# Substitutions in a minibinder against a DUF177 protein

The target is a DUF177 domain-containing protein from Chromatiales, or possibly one domain of it.

Target sequence: MLTFPRTAQADPAEIESVFKEELAAMAPDELPLQRGMAHGSVADGERLSAMVIRADIDADHVRIRAGLFFSSVVAGCACHNDPTPMAEEAEYCEASFEIERPGGSTVVRLLD

Starting binder: QRRERSRRAYEALMEAIEEIVKEMAEYFSPSSVDTFYRFMTKLLRKGRFRLVRRVLRKMIRQLAEKRARRQ

Predicted complex (target, then binder):
Amino acid sequence: MLTFPRTAQADPAEIESVFKEELAAMAPDELPLQRGMAHGSVADGERLSAMVIRADIDADHVRIRAGLFFSSVVAGCACHNDPTPMAEEAEYCEASFEIERPGGSTVVRLLD
Amino acid sequence: QRRERSRRAYEALMEAIEEIVKEMAEYFSPSSVDTFYRFMTKLLRKGRFRLVRRVLRKMIRQLAEKRARRQ
Repeated sequence: MLTFPRTAQADPAEIESVFKEELAAMAPDELPLQRGMAHGSVADGERLSAMVIRADIDADHVRIRAGLFFSSVVAGCACHNDPTPMAEEAEYCEASFEIERPGGSTVVRLLD
Repeated sequence: QRRERSRRAYEALMEAIEEIVKEMAEYFSPSSVDTFYRFMTKLLRKGRFRLVRRVLRKMIRQLAEKRARRQ
């Protein structure tokens, strides 16, 4: 279950920085980065960076559109017969984070 | 010939990145602008010109939307 409890309770002036901190603290597999990859086979969330494109706040939700910058690794095509070194690829996707207030339960949707 | 084309593409994309970063500073936090700049220049140094163009197009659209809302 994906949650952003600090972001859900942050003041509007702090939402961008709190969101970035909370996102950076997440385990890489908590985000649907695999679905957002254009080039690689396996997402490497340890190099995830984000920018907040837009934040819309009301009494019940914090809705954030973010640009996500991450890396993926491209596996060799002949897996067990070819020990080709994995190539690192840069990935970018946009995502919306619909964060329920005050508990922080979140739905993430990847955007085109 | 190919080396010259790549150099011209690199230079044009670098100019585009710098131009976009200047406009981003009007709408985005300093940390967001820095993140974007570092990522884009890294892509450019790796020769990922198609990806650079795609991300630039997305950011241009976002800037146009922000400009329209500031009205």

All structures and binding effects described here are computed, and none comes from an experiment.

## K46R

What happens when K46R swaps lysine for arginine in the binder's second helix?

Result: Predicted binding is unchanged. The lysine only grazes target E88, and arginine finds no lasting partner. Binder F39 gains contact with target E91, but the starting design remains the current lead.

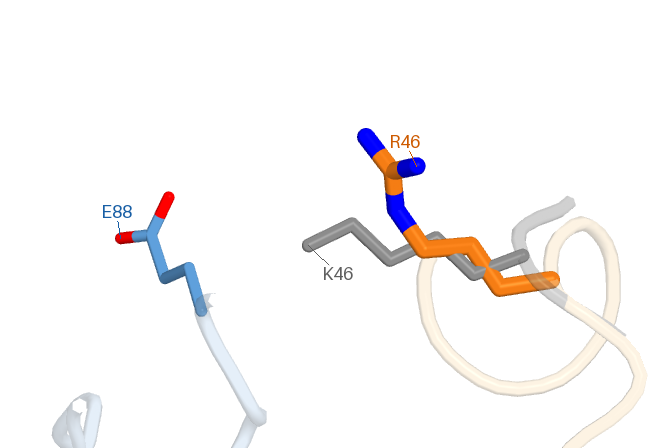
K46R near target E88, with the old side chain in gray, the new one in orange and target residues in blue. Only one of the repeated predictions is pictured each time, with dashes for its possible hydrogen bonds; the text counts only contacts that most of the models share.

## V55R

How does V55R, which adds a charge to the third helix, fare?

Result: Predicted affinity falls. Valine rests against target Y92, while the arginine candidate cannot be placed reliably. A long, charged side chain may suit this aromatic surface poorly.

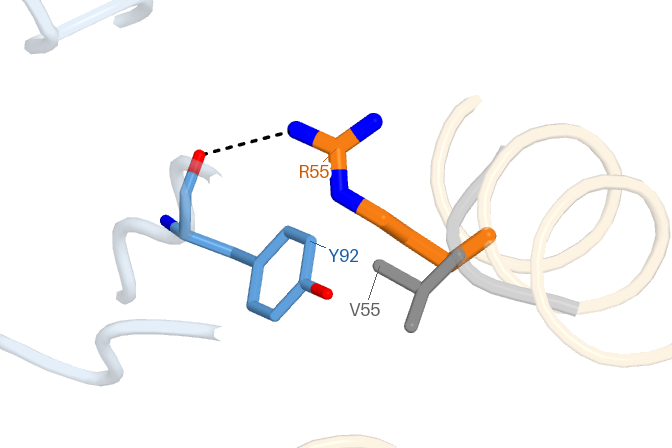
V55R beside target Y92.

## V55L

What about V55L, a larger hydrophobic residue at the same position?

Result: Predicted affinity holds level, so valine stays. Leucine keeps the contact with target Y92, though binder K58 loses its own. The position seems to favor nonpolar side chains, with some latitude in size.

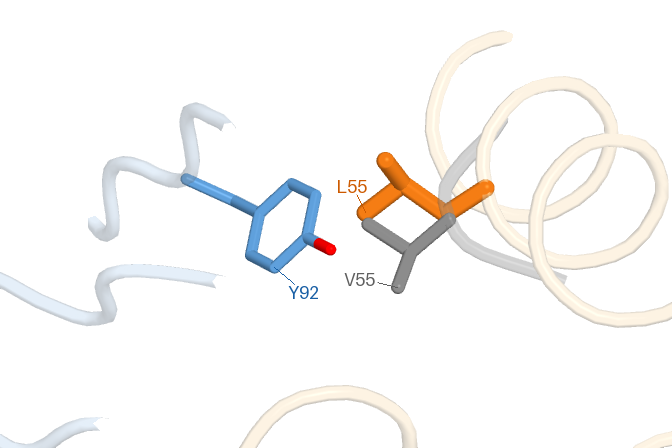
V55L beside target Y92.

## Q62N

What does Q62N do by shortening an amide side chain in the third helix?

Result: Predicted affinity rises sharply, and this candidate becomes the current lead. Glutamine lies against target I53 and R65. Asparagine keeps I53, leaves R65 and forms a hydrogen bond to target E94, suggesting that the shorter chain positions its amide better.

Elsewhere, binder F39 gains target E91, while binder S31 loses its hydrogen bond to target K20 and binder F36 leaves target M51.

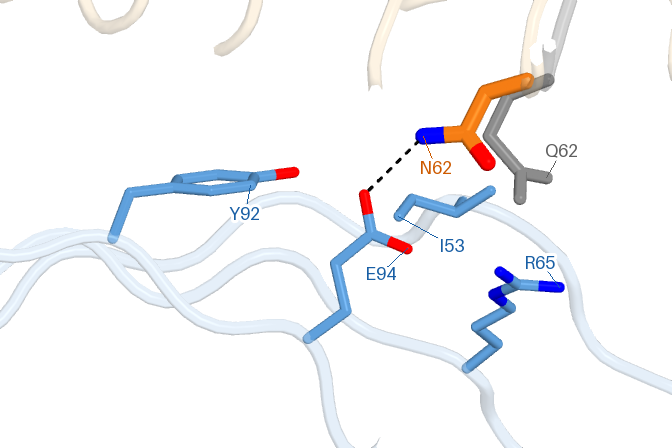
Q62N among target I53, R65, Y92 and E94.

## K58N

Does removing a third-helix charge with K58N matter?

Result: Predicted binding is about the same, and lysine stays. Its long chain leans on target Y92, whereas asparagine only skims target Y92, E94 and D112. That packing appears dispensable.

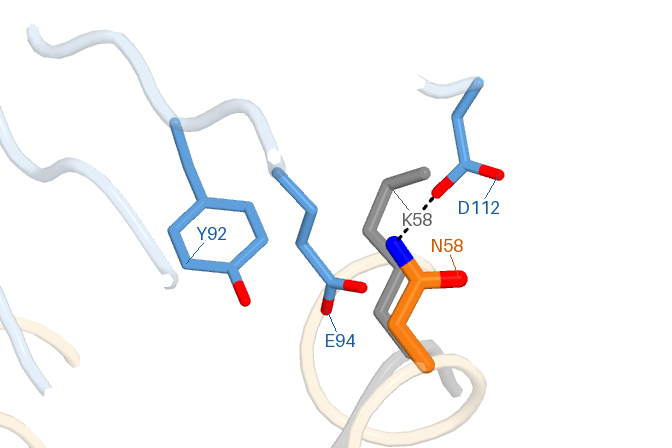
K58N near target Y92, E94 and D112.

## F28S

What follows when F28S replaces a ring with a small polar group in the binder's first loop?

Result: The substitution is predicted to impair binding. Phenylalanine covers target M51 and I53, but serine scarcely reaches target V52 and I53. Binder F36, F39 and L43 also lose contacts. Binder S29 and S31 gain hydrogen bonds and S32 gains packing, apparently too little to replace the lost hydrophobic cover.

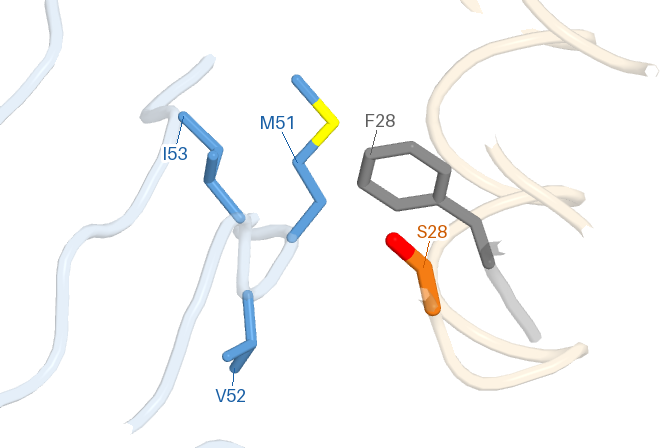
F28S beside target M51, V52 and I53.

## R61E

How does the third helix take the charge reversal R61E?

Result: Predicted affinity is essentially unchanged. Arginine brushes target D112, and glutamate has no persistent contact, as expected of a peripheral position. Binder M24, S32 and F36 settle against target M51, but the current lead stands.

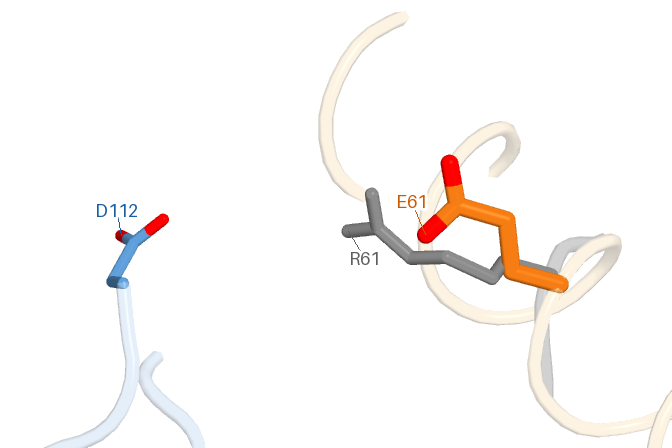
R61E near target D112.

## M59L

What does M59L, an exchange of hydrophobic residues in the third helix, bring?

Result: Predicted affinity is far lower. Both side chains sit against target M51, so the contacts do not explain the drop. Branched leucine may fit the space less well than flexible methionine.

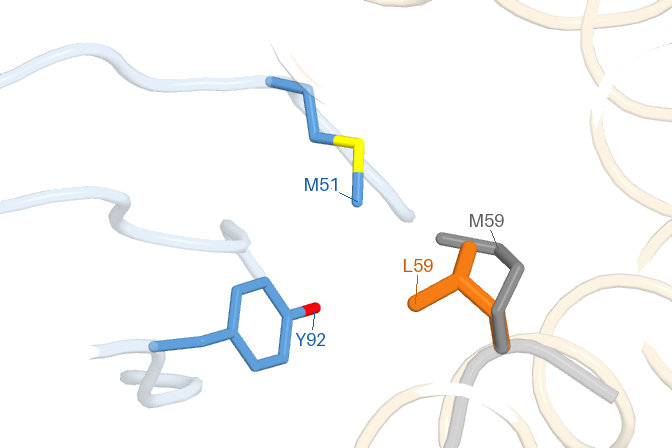
M59L with target M51 and Y92.

## K58R

What if K58R keeps this third-helix charge on a larger group?

Result: The change is expected to hurt binding. Lysine's packing with target Y92 gives way to arginine contacts with target E94 and D112, including a hydrogen bond to the D112 backbone. Binder F36 gains target M51, and binder L43 loses target A90. Since asparagine is tolerated with little Y92 contact, arginine's bulk or new placement is the likelier cost.

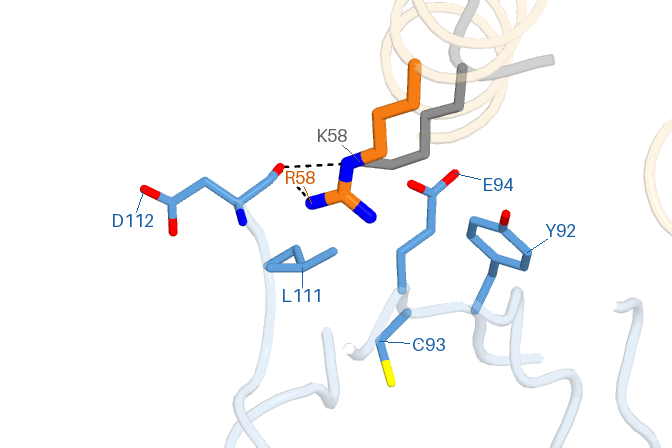
K58R among target Y92, E94, L111 and D112.

## S32D

How does S32D, which puts an acid in the second helix, affect the design?

Result: Predicted binding is improved, and S32D joins Q62N in the current lead. Serine's hydrogen bond to target K20 becomes a salt bridge, and this charge pairing plausibly drives the gain. Binder D32 and M24 also pick up contact with target M51, while binder L43 leaves target A90.

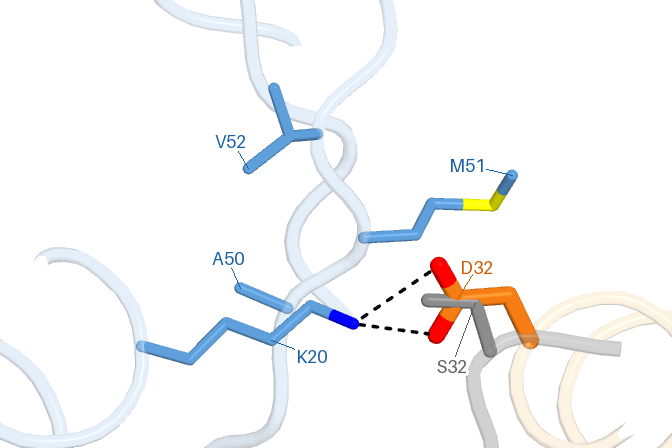
S32D with target K20, A50, M51 and V52.

## R69L

What comes of R69L, near the end of the third helix?

Result: Predicted affinity stays level. Arginine lies against the like-charged target R54 and forms a salt bridge with target D56, while leucine only grazes R54. Losing a repulsion and an attraction together may cancel out.

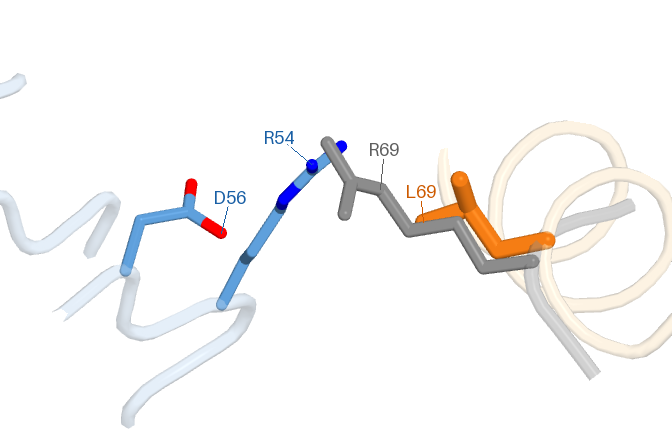
R69L near target R54 and D56.

## R48D

Does reversing a charge in the binder's second loop with R48D make a difference?

Result: Predicted binding is unchanged. Arginine touches target H39 and pairs with target E89. Aspartate gives up both and sits near the negative charge of E89, so that salt bridge seems to contribute little.

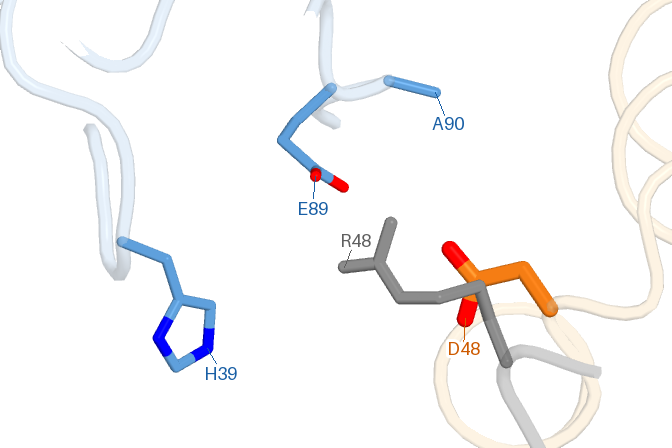
R48D near target H39, E89 and A90.

## N62H

How does N62H, which puts a small ring in the third helix, compare?

Result: Predicted affinity is similar, and asparagine stays. Histidine preserves the contact with target I53 and the hydrogen bond to target E94, adding packing against target R65 and E94. This may be offset as binder K58 leaves target Y92 and E94, and binder E65 loses its salt bridge to target R65.

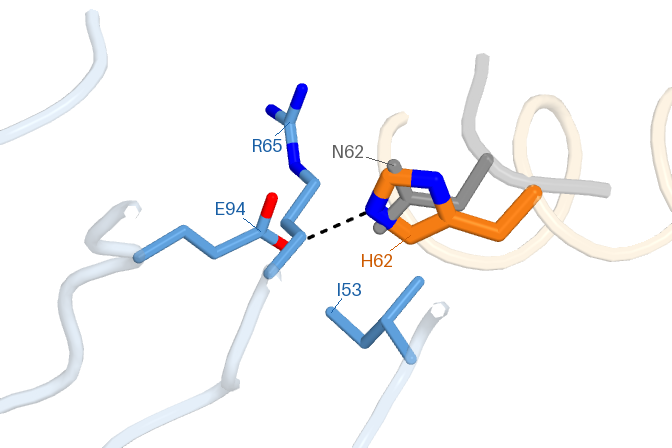
N62H among target I53, R65 and E94.

## K66R

What is the effect of K66R, a turn further along that helix?

Result: Predicted binding is reduced. Both residues donate a hydrogen bond to the backbone of target I53. Binder K46 even gains a hydrogen bond to the target E88 backbone and a salt bridge with target E89, so the contacts leave the decline unexplained.

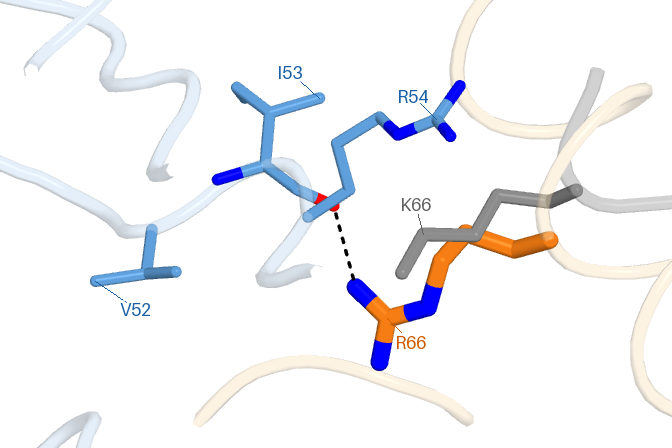
K66R beside target V52, I53 and R54.

## R48E

What does R48E do with a longer acid in the second loop?

Result: Predicted affinity hardly moves, and arginine stays. Like aspartate, glutamate trades the contacts with target H39 and E89 for a like-charge approach to E89. Surrounding water may soften charge effects here.

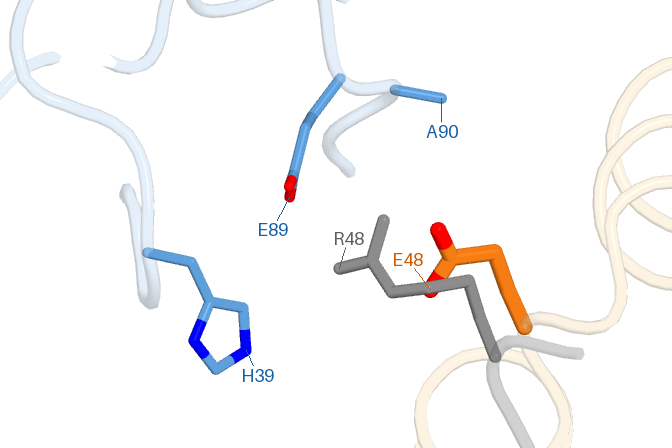
R48E near target H39, E89 and A90.

## R69E

How does R69E, a charge reversal near the binder's tail, fare?

Result: Predicted binding is about the same. Glutamate turns the repulsion with target R54 into a salt bridge but forfeits the one with target D56, perhaps an even trade. Binder N62 gains a hydrogen bond to target R65, yet the current lead holds.

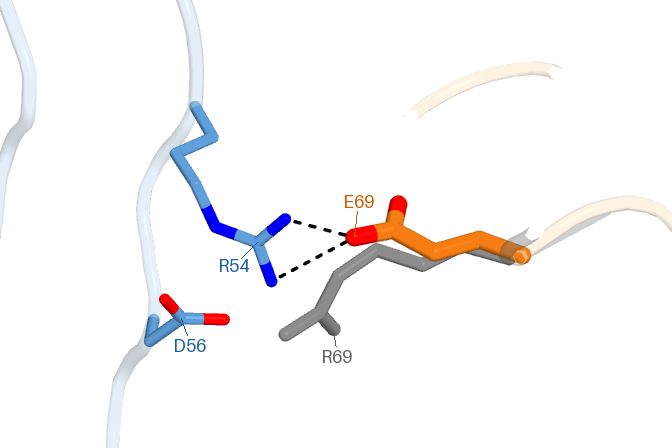
R69E near target R54 and D56.

## N62W

What happens when N62W brings a double ring to the third helix?

Result: Predicted affinity falls steeply. Tryptophan retains the contact with target I53 and the hydrogen bond to target E94, and also presses against E94. Binder T35 loses target F69 while binder L43 regains target A90, suggesting that the bulk shifts how the binder sits.

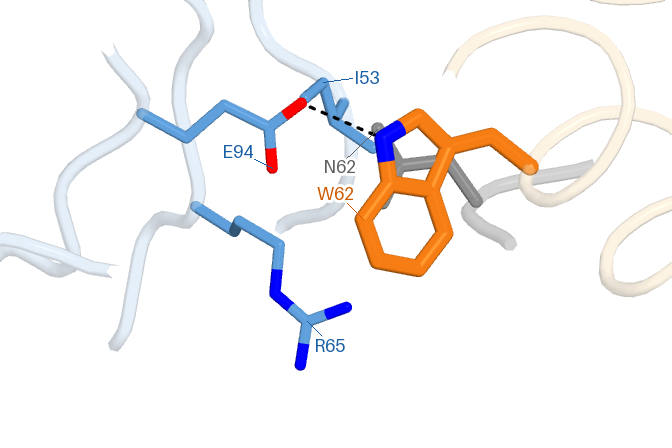
N62W among target I53, R65 and E94.

## K66A

Does trimming a third-helix lysine to a methyl group with K66A matter?

Result: Predicted affinity is unchanged, and lysine stays. Alanine loses the hydrogen bond to the target I53 backbone and makes no stable contact. That bond appears optional, so arginine's penalty here probably reflects something arginine adds.

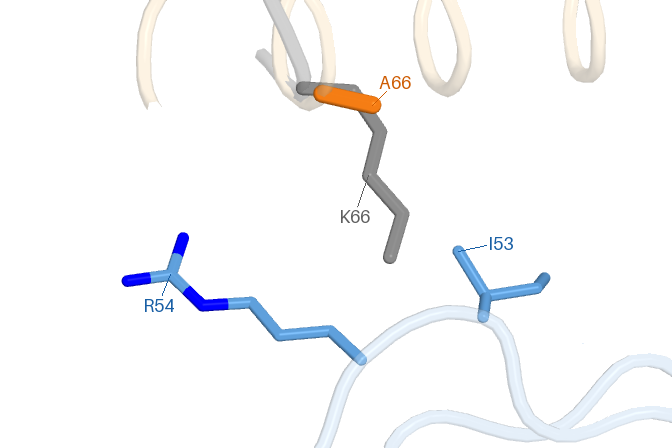
K66A near target I53 and R54.

## R38D

What does the charge reversal R38D do in the second helix?

Result: Predicted binding is unaffected, and the substitution is not kept. Neither residue consistently touches the target, which probably explains the indifference to charge.

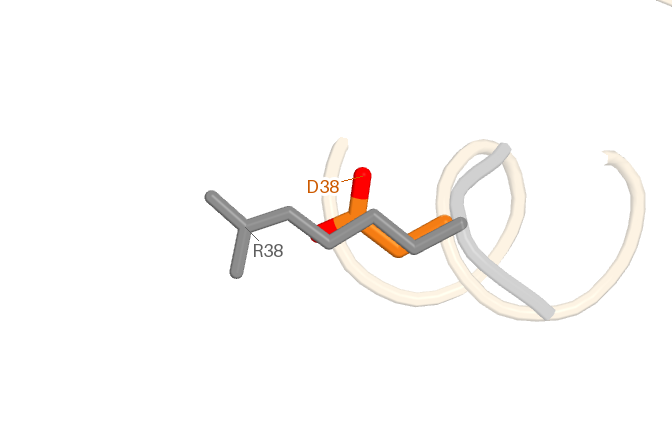
R38D, with no target residue close enough to be drawn.

## The design with S32D/Q62N

The best design overall carries S32D/Q62N. Its predicted affinity is far higher than the starting binder's, and its interface is modelled with confidence.

Final binder: QRRERSRRAYEALMEAIEEIVKEMAEYFSPSDVDTFYRFMTKLLRKGRFRLVRRVLRKMIRNLAEKRARRQ

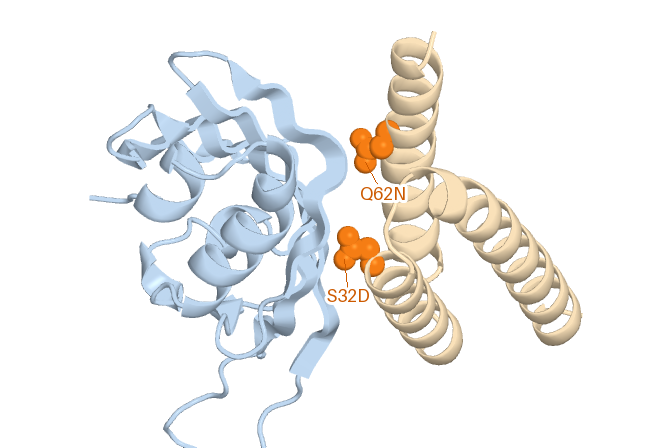
The whole complex, with the target in pale blue, the binder in pale orange and the S32D/Q62N side chains as orange spheres.

## What this target wants from a binder

The predictions favor hydrophobic cover across the target's strands. Binder M24, F28 and M59 meet target M51, with F28 also covering target I53. Binder T35, F36 and F39 lie against target F69, though none is varied here, and binder F39 and V55 meet target Y92. On the binder, the predictions support keeping phenylalanine at 28, methionine at 59, and valine or leucine at 55.

The favored polar residues are aspartate at binder position 32, facing target K20, and a compact hydrogen-bond donor at 62, asparagine or histidine, reaching target E94. Binder positions 38, 48, 61 and 69 accept charge reversal with little predicted effect, even where a salt bridge is lost.

The substitutions to avoid, by these predictions, are serine at 28, arginine at 55, 58 or 66, and above all leucine at 59 or tryptophan at 62.